Researcher: Which surface does the binder cover on this bacterial HicB family antitoxin, from a type II toxin-antitoxin system?

The target sequence is: MRNYQFTVIVQQDEEGNYLAICPALQGCYAEGETPEEALGYLREVIQLHIEDRQARQEPIYEELFSQRLDIAA

The starting 89-residue minibinder is: MSKLEELKSIVKEFASKLGIPLSKFKSKFSNPSLVKKISEEDINDSIEFLKRAYERVKKAKSPSKKKSLERFIKRQLALAFKFLEKLEQ

Backbone model:
Amino acid sequence: MRNYQFTVIVQQDEEGNYLAICPALQGCYAEGETPEEALGYLREVIQLHIEDRQARQEPIYEELFSQRLDIAA
Amino acid sequence: MSKLEELKSIVKEFASKLGIPLSKFKSKFSNPSLVKKISEEDINDSIEFLKRAYERVKKAKSPSKKKSLERFIKRQLALAFKFLEKLEQ
């Protein structure tokens, strides 16, 4: 079994819910009432996406790295 | 029929097969920035993924895993429908 590392993004919406996204996997997102809940659901979604791609013999591309930039505007 | 209307129809048909009331898919959404991060293509890919996951639910050997997968699929379908409605606005 191979361990995968993915960058994820969490954003709060206007309703106070949290959207978690895994950009490396198309269509891989989850929503929760807290950041932790959204990330917990996203872990399950990621695992299922990996299994689905493996079953279809599709490649899984991990990100090389990610970076946060501090921009003064 | 637009692609968005087509996807909504697919989601509704899928939800019907799972016994999900369509009224559960209505939600208010007024945050355009969230919609901008989830594209129509992302939603389409998610729907196709969920169809494959549904076939797995039908074959689940563990009652707890079957129940967990069903809850997962229902949650993700409701979210997909929410995003489709927001993209129409």

Modeller: It covers the target's strands bearing Leu19, Ile21 and Tyr29, the loop at Gln26 and Gly27, and the helical face from Tyr41 to Arg56, using a loop and its own second and third helices. Every structure and binding effect here is computed, not measured.

Researcher: Do D42I and R75Q together make association less stable?

Modeller: No, predicted stability is about the same, so neither is kept. In helix 2, Ile42 trades a hydrogen bond to target Gly27 for contact with Tyr29. In helix 3, Gln75 leaves target Tyr41 and bonds with Tyr29 and Glu31. The binder shifts, and gains and losses may cancel.

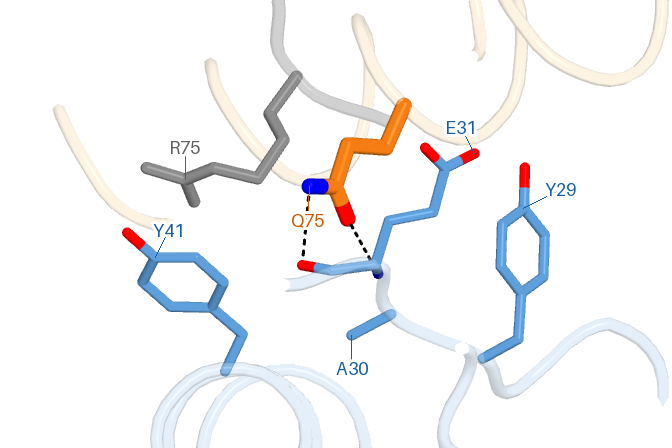
R75Q near target Tyr29, Glu31 and Tyr41, with the old side chain gray, the new one orange and target residues blue. Each close-up shows one of several predicted models, with close polar atoms joined by dashes; the discussion ignores those that don't recur across predictions.

Researcher: Is L79M harmful or helpful?

Modeller: Harmful, the prediction suggests. Leu79 in helix 3 lies against target Tyr29, Ala30 and Glu31, and the mutant cannot be placed reliably. Branched leucine may fit this strand better than longer, more flexible methionine.

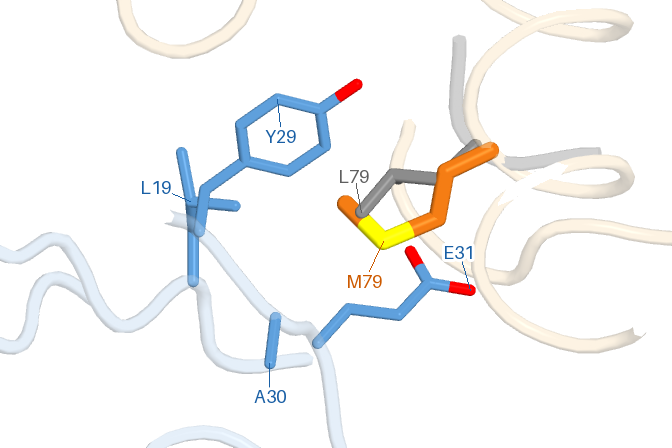
L79M with target Leu19, Tyr29, Ala30 and Glu31.

Researcher: Would E48Y hurt the binder's grip?

Modeller: Yes, it is predicted to weaken binding greatly, leaving no dependable bound arrangement. Glu48 in helix 2 has no lasting target contact, so the contacts don't explain this.

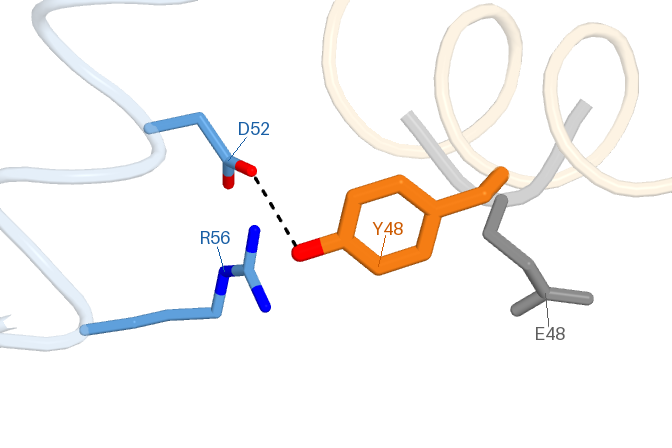
E48Y with target Asp52 and Arg56.

Researcher: Is the K37R mutant better, worse or the same as the best design so far?

Modeller: About the same, as modelled, and it is dropped. Arginine keeps this loop lysine's positive charge and hydrogen bond to target Gln11, and reaches Ile21 without evident benefit.

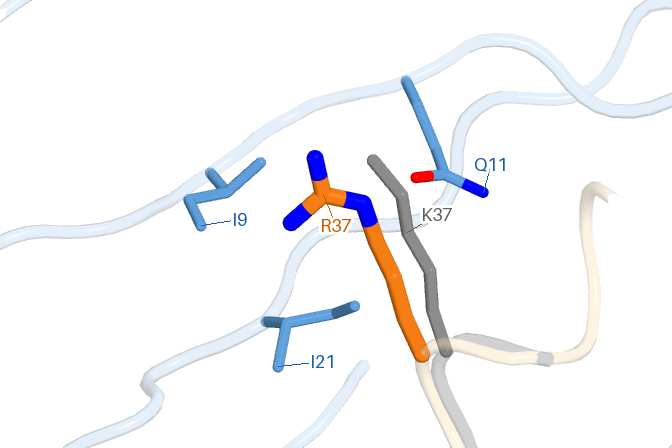
K37R with target Ile9, Gln11 and Ile21.

Researcher: How do I38L, R52E and E88K affect the thermodynamic favourability of binding?

Modeller: It falls steeply in the prediction, and the binder's placement becomes uncertain. Loop residue Ile38 had covered target Leu19, Ile21 and Tyr29, while Glu88 had no steady partner. Reversing the charge of Arg52 in helix 2 could turn its salt bridge with target Asp52 into repulsion, though no edit is isolated here.

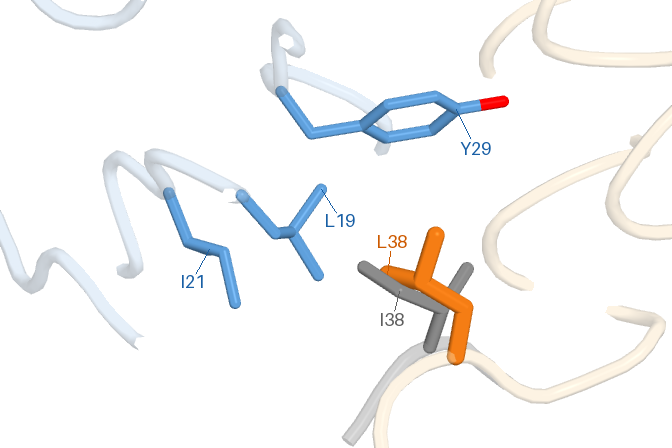
I38L with target Leu19, Ile21 and Tyr29.

Researcher: D45S: good idea or bad idea for binding?

Modeller: Good idea: predicted affinity rises, making this the best design so far. Asp45 in helix 2 only rested against target Gln26. Serine keeps that contact and hydrogen-bonds to Gln26's backbone, which may help, although binder Lys82 loses its salt bridge to target Asp13.

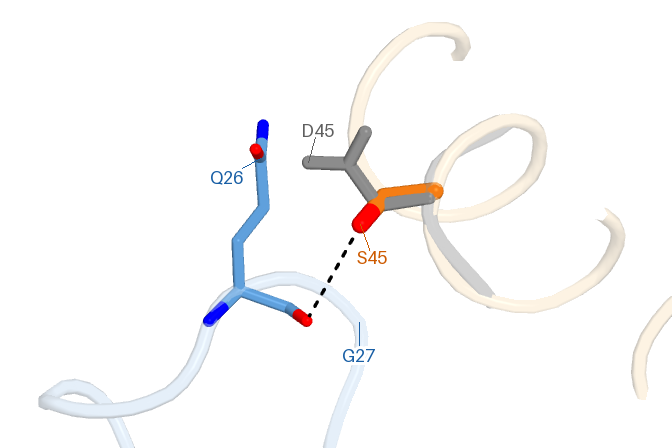
D45S with target Gln26 and Gly27.

Researcher: Does adding N31S and F72L make association less stable?

Modeller: No, modelled association becomes more stable, and both join D45S in the best design so far. In the loop, Ser31 hydrogen-bonds to target Glu14, where asparagine leaned on Asp13 and Glu14. In helix 3, the smaller Leu72 keeps phenylalanine's hydrophobic contacts with target Val45 and Leu48 and adds Glu44. Either edit could be responsible.

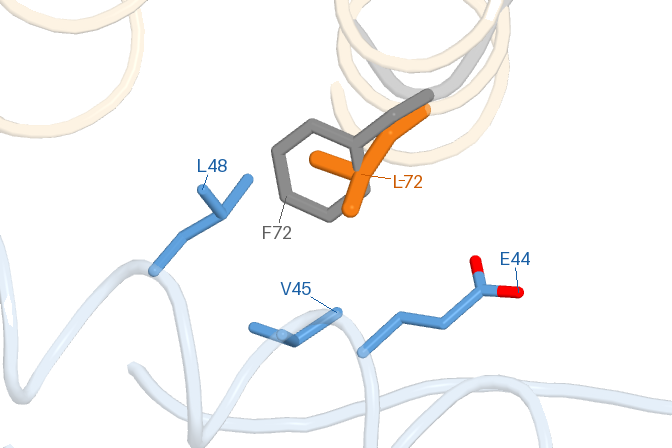
F72L with target Glu44, Val45 and Leu48.

Researcher: Is R52F harmful or helpful?

Modeller: Very harmful, by the prediction. Phenylalanine lies against target Glu51 and Asp52 but cannot form arginine's salt bridge, and binder Ile38 comes away from target Leu19 and Ile21. This acidic spot seems to favor a positive partner, even with the target's Arg56 nearby.

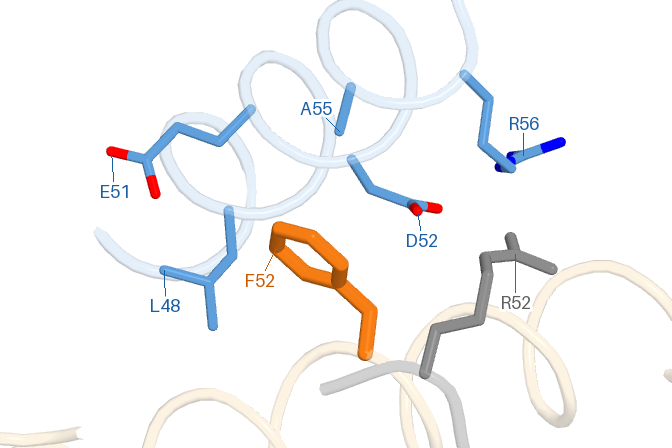
R52F with target Leu48, Glu51, Asp52 and Arg56.

Researcher: Would N44E together with R52F hurt the grip?

Modeller: Yes, binding is expected to be much weaker. Position 44 in helix 2 has no stable target contact either way. Phe52 also reaches target Leu48, but the salt bridge is gone and binder Ile38 leaves its hydrophobic patch, much as with R52F alone.

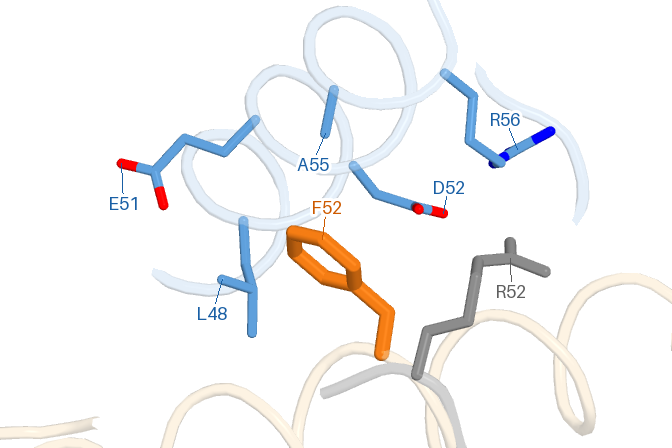
R52F with target Leu48, Glu51, Asp52 and Arg56.

Researcher: Is D42E better, worse or the same?

Modeller: Computed binding is about the same, so Asp42 stays. By now it only grazes target Gln26, Gly27 and Tyr29. The longer glutamate meets Gln26 and hydrogen-bonds to Gly27's backbone, perhaps gaining little over bonding with water.

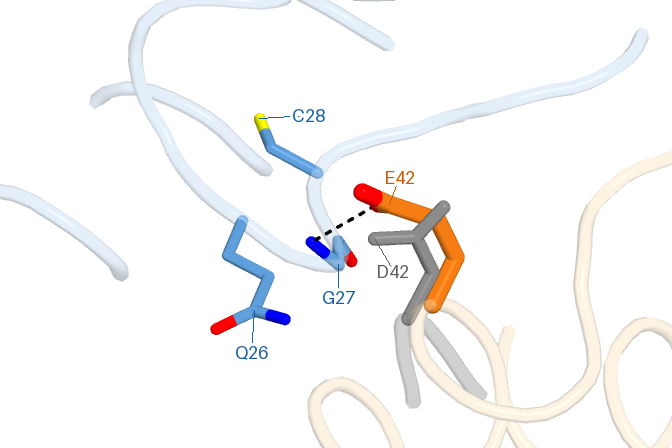
D42E with target Gln26, Gly27 and Cys28.

Researcher: What do V35I and R52F do to the favourability of binding?

Modeller: It drops sharply in the model. In the loop, Ile35 loses valine's backbone hydrogen bond to target Gln11. Phe52 again gives up the salt bridge to target Asp52, and R52F by itself already brings a large loss.

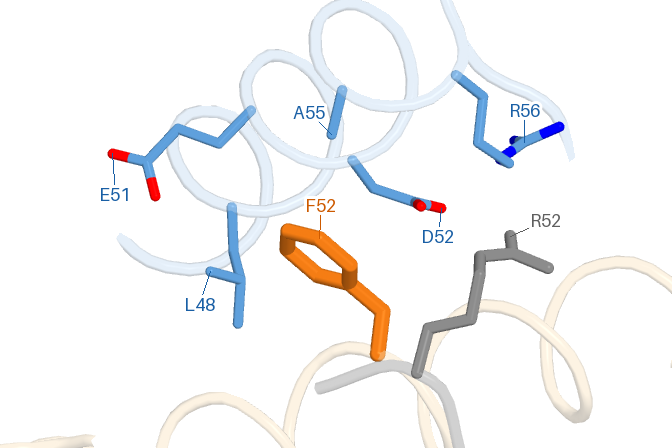
R52F with target Leu48, Glu51, Asp52 and Arg56.

Researcher: K28V, L34F and L72S: good idea or bad?

Modeller: Bad idea: predicted binding falls greatly, with no trustworthy placement. Loop residues Lys28 and Leu34 only brushed target Glu15 and Gln11, respectively. Small, polar serine probably cannot replace Leu72 against target Val45 and Leu48, but the loop edits may contribute too.

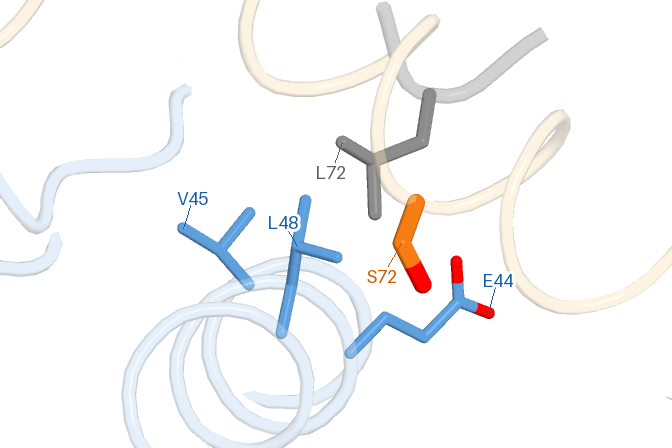
L72S with target Glu44, Val45 and Leu48.

Researcher: Do F29W and S45F make association less stable?

Modeller: No, computed stability is similar, and neither is retained. Loop residue Trp29 skims target Glu15, as phenylalanine did. Phe45 stays against target Gln26 without serine's hydrogen bond, suggesting that bond is dispensable.

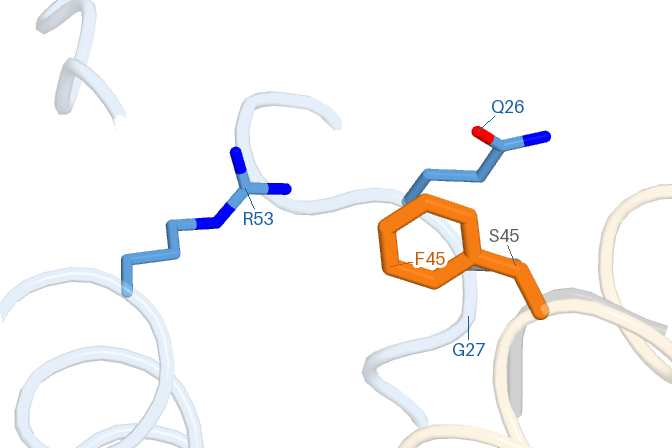
S45F with target Gln26, Gly27 and Arg53.

Researcher: Are D42P, I43N and R75Y harmful or helpful?

Modeller: Strongly harmful, the model suggests. Positions 42 and 43 lose their light touch on the target, and proline may distort helix 2. Arg75 had contacted target Tyr41 and formed a salt bridge with Glu44; tyrosine instead meets Tyr29, Ala30, Glu31 and Val45 as the binder shifts. The effects cannot be separated.

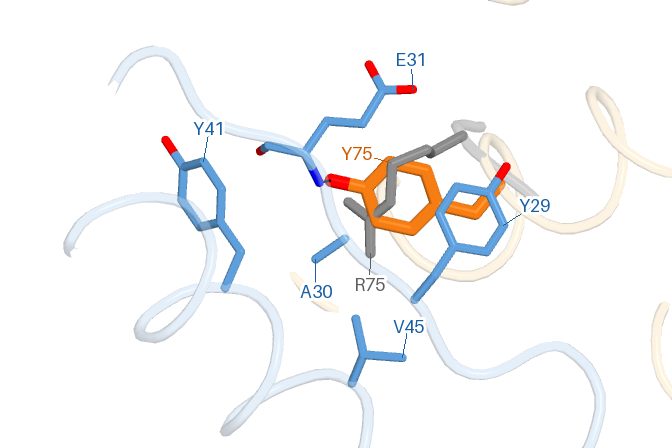
R75Y with target Tyr29, Ala30, Glu31, Tyr41 and Val45, the old binder laid onto the new pose.

Researcher: Would K36N and F83L hurt the grip?

Modeller: No, predicted binding holds steady, and the best design so far stands. In the loop, Asn36 loses lysine's contacts with target Gln11 and Ile21. In helix 3, Leu83 keeps target Tyr29 but falls short of Leu19. New contacts elsewhere, including binder Leu34 against target Asp13, may compensate.

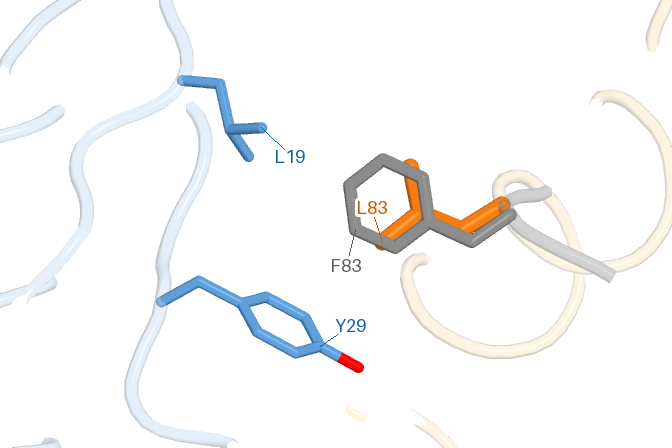
F83L with target Leu19 and Tyr29.

Researcher: Is S45E better, worse or the same?

Modeller: About the same in the prediction, so serine stays. Glutamate touches target Gln26 without the backbone hydrogen bond. Neither that bond nor the removal of negative charge, then, fully explains serine's advantage over aspartate.

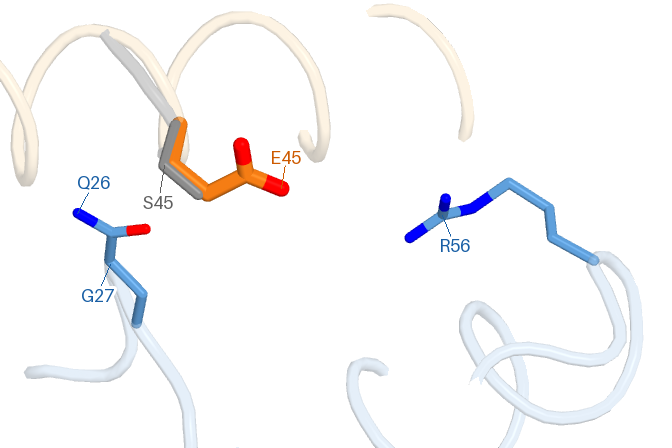
S45E with target Gln26, Gly27 and Arg56.

Researcher: How is the favourability of binding affected by S30K, F49L and A60E?

Modeller: It goes up, as computed, and all are carried into the best design so far. Loop positions 30 and 60 have no consistent target contact before or after. In helix 2, Leu49 keeps phenylalanine's partners, target Leu48, His49 and Asp52, while binder Ala53 now reaches Leu48. The smaller side chain may let the helix settle closer, but its contribution isn't isolated.

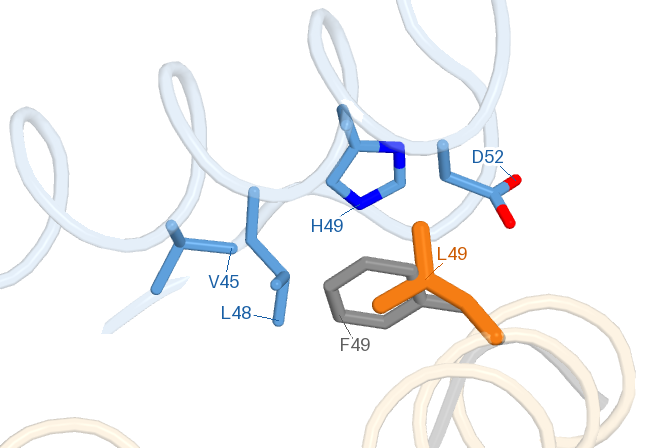
F49L with target Val45, Leu48, His49 and Asp52.

Researcher: E48Y with R52F: good idea or bad?

Modeller: Bad idea: expected affinity falls a long way. Tyr48 gains contact with target Arg56, but Phe52 loses the salt bridge to target Asp52. The binder shifts, pulling its Ile38 off the strands. Each edit alone also fared very poorly in earlier designs.

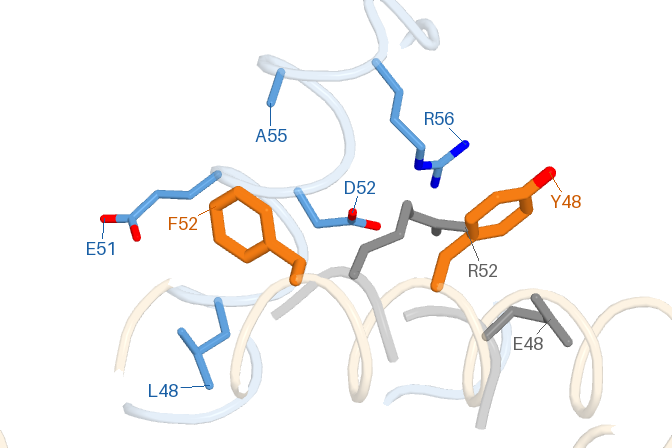
R52F and E48Y with target Leu48, Glu51, Asp52 and Arg56.

Researcher: Does L72I make association less stable?

Modeller: No, predicted stability is roughly unchanged, and leucine stays. Isoleucine keeps target Glu44 but loses Leu48; its similar size and hydrophobicity may be enough.

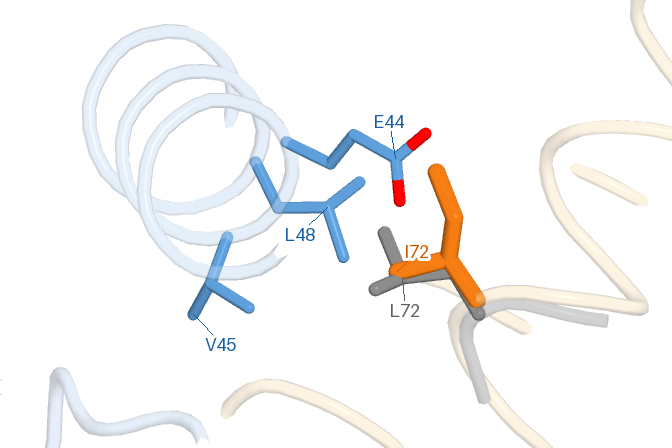
L72I with target Glu44, Val45 and Leu48.

Researcher: Which design is best overall?

Modeller: The one carrying S30K, N31S, D45S, F49L, A60E and F72L. It is predicted to bind far better than the start, with a confidently modelled interface.

Its sequence is: MSKLEELKSIVKEFASKLGIPLSKFKSKFKSPSLVKKISEEDINSSIELLKRAYERVKKEKSPSKKKSLERLIKRQLALAFKFLEKLEQ

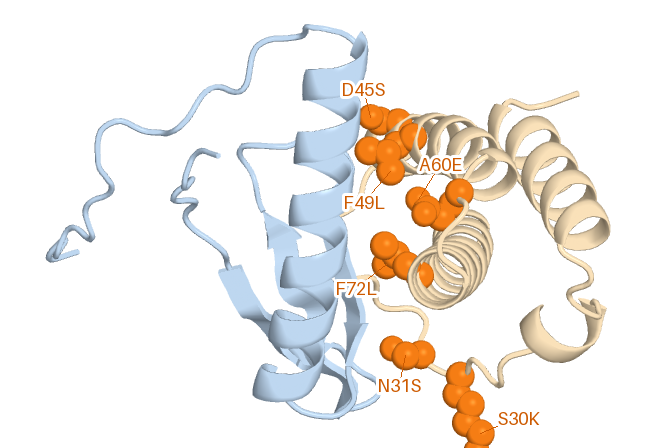
The final complex, with the target pale blue, the binder pale orange and side chains that differ from the start as orange spheres.

Researcher: What does this target want from a binder?

Modeller: The predictions favor hydrophobic binder residues over the target's strands: Ile38 and Phe83 on Leu19 and Tyr29, and leucine rather than methionine at 79. Against the target's helix, around Leu48, they favor medium aliphatic side chains at binder positions 49 and 72, though both leucines arrived with other edits.

The clearest charge preference is binder Arg52 opposite target Asp52. The best design also pairs binder Arg56 with target Glu51, Arg75 with Glu44, and Lys82 with Glu15 and Glu31, and its Gln76 hydrogen-bonds to the backbone of target Tyr29. Binder position 45 favors serine over aspartate but tolerates glutamate and apparently phenylalanine, while 37 and 42 accept conservative swaps.

The predictions argue against phenylalanine at binder position 52 and tyrosine at 48 and, less certainly, against glutamate at 52, serine at 72 and proline at 42.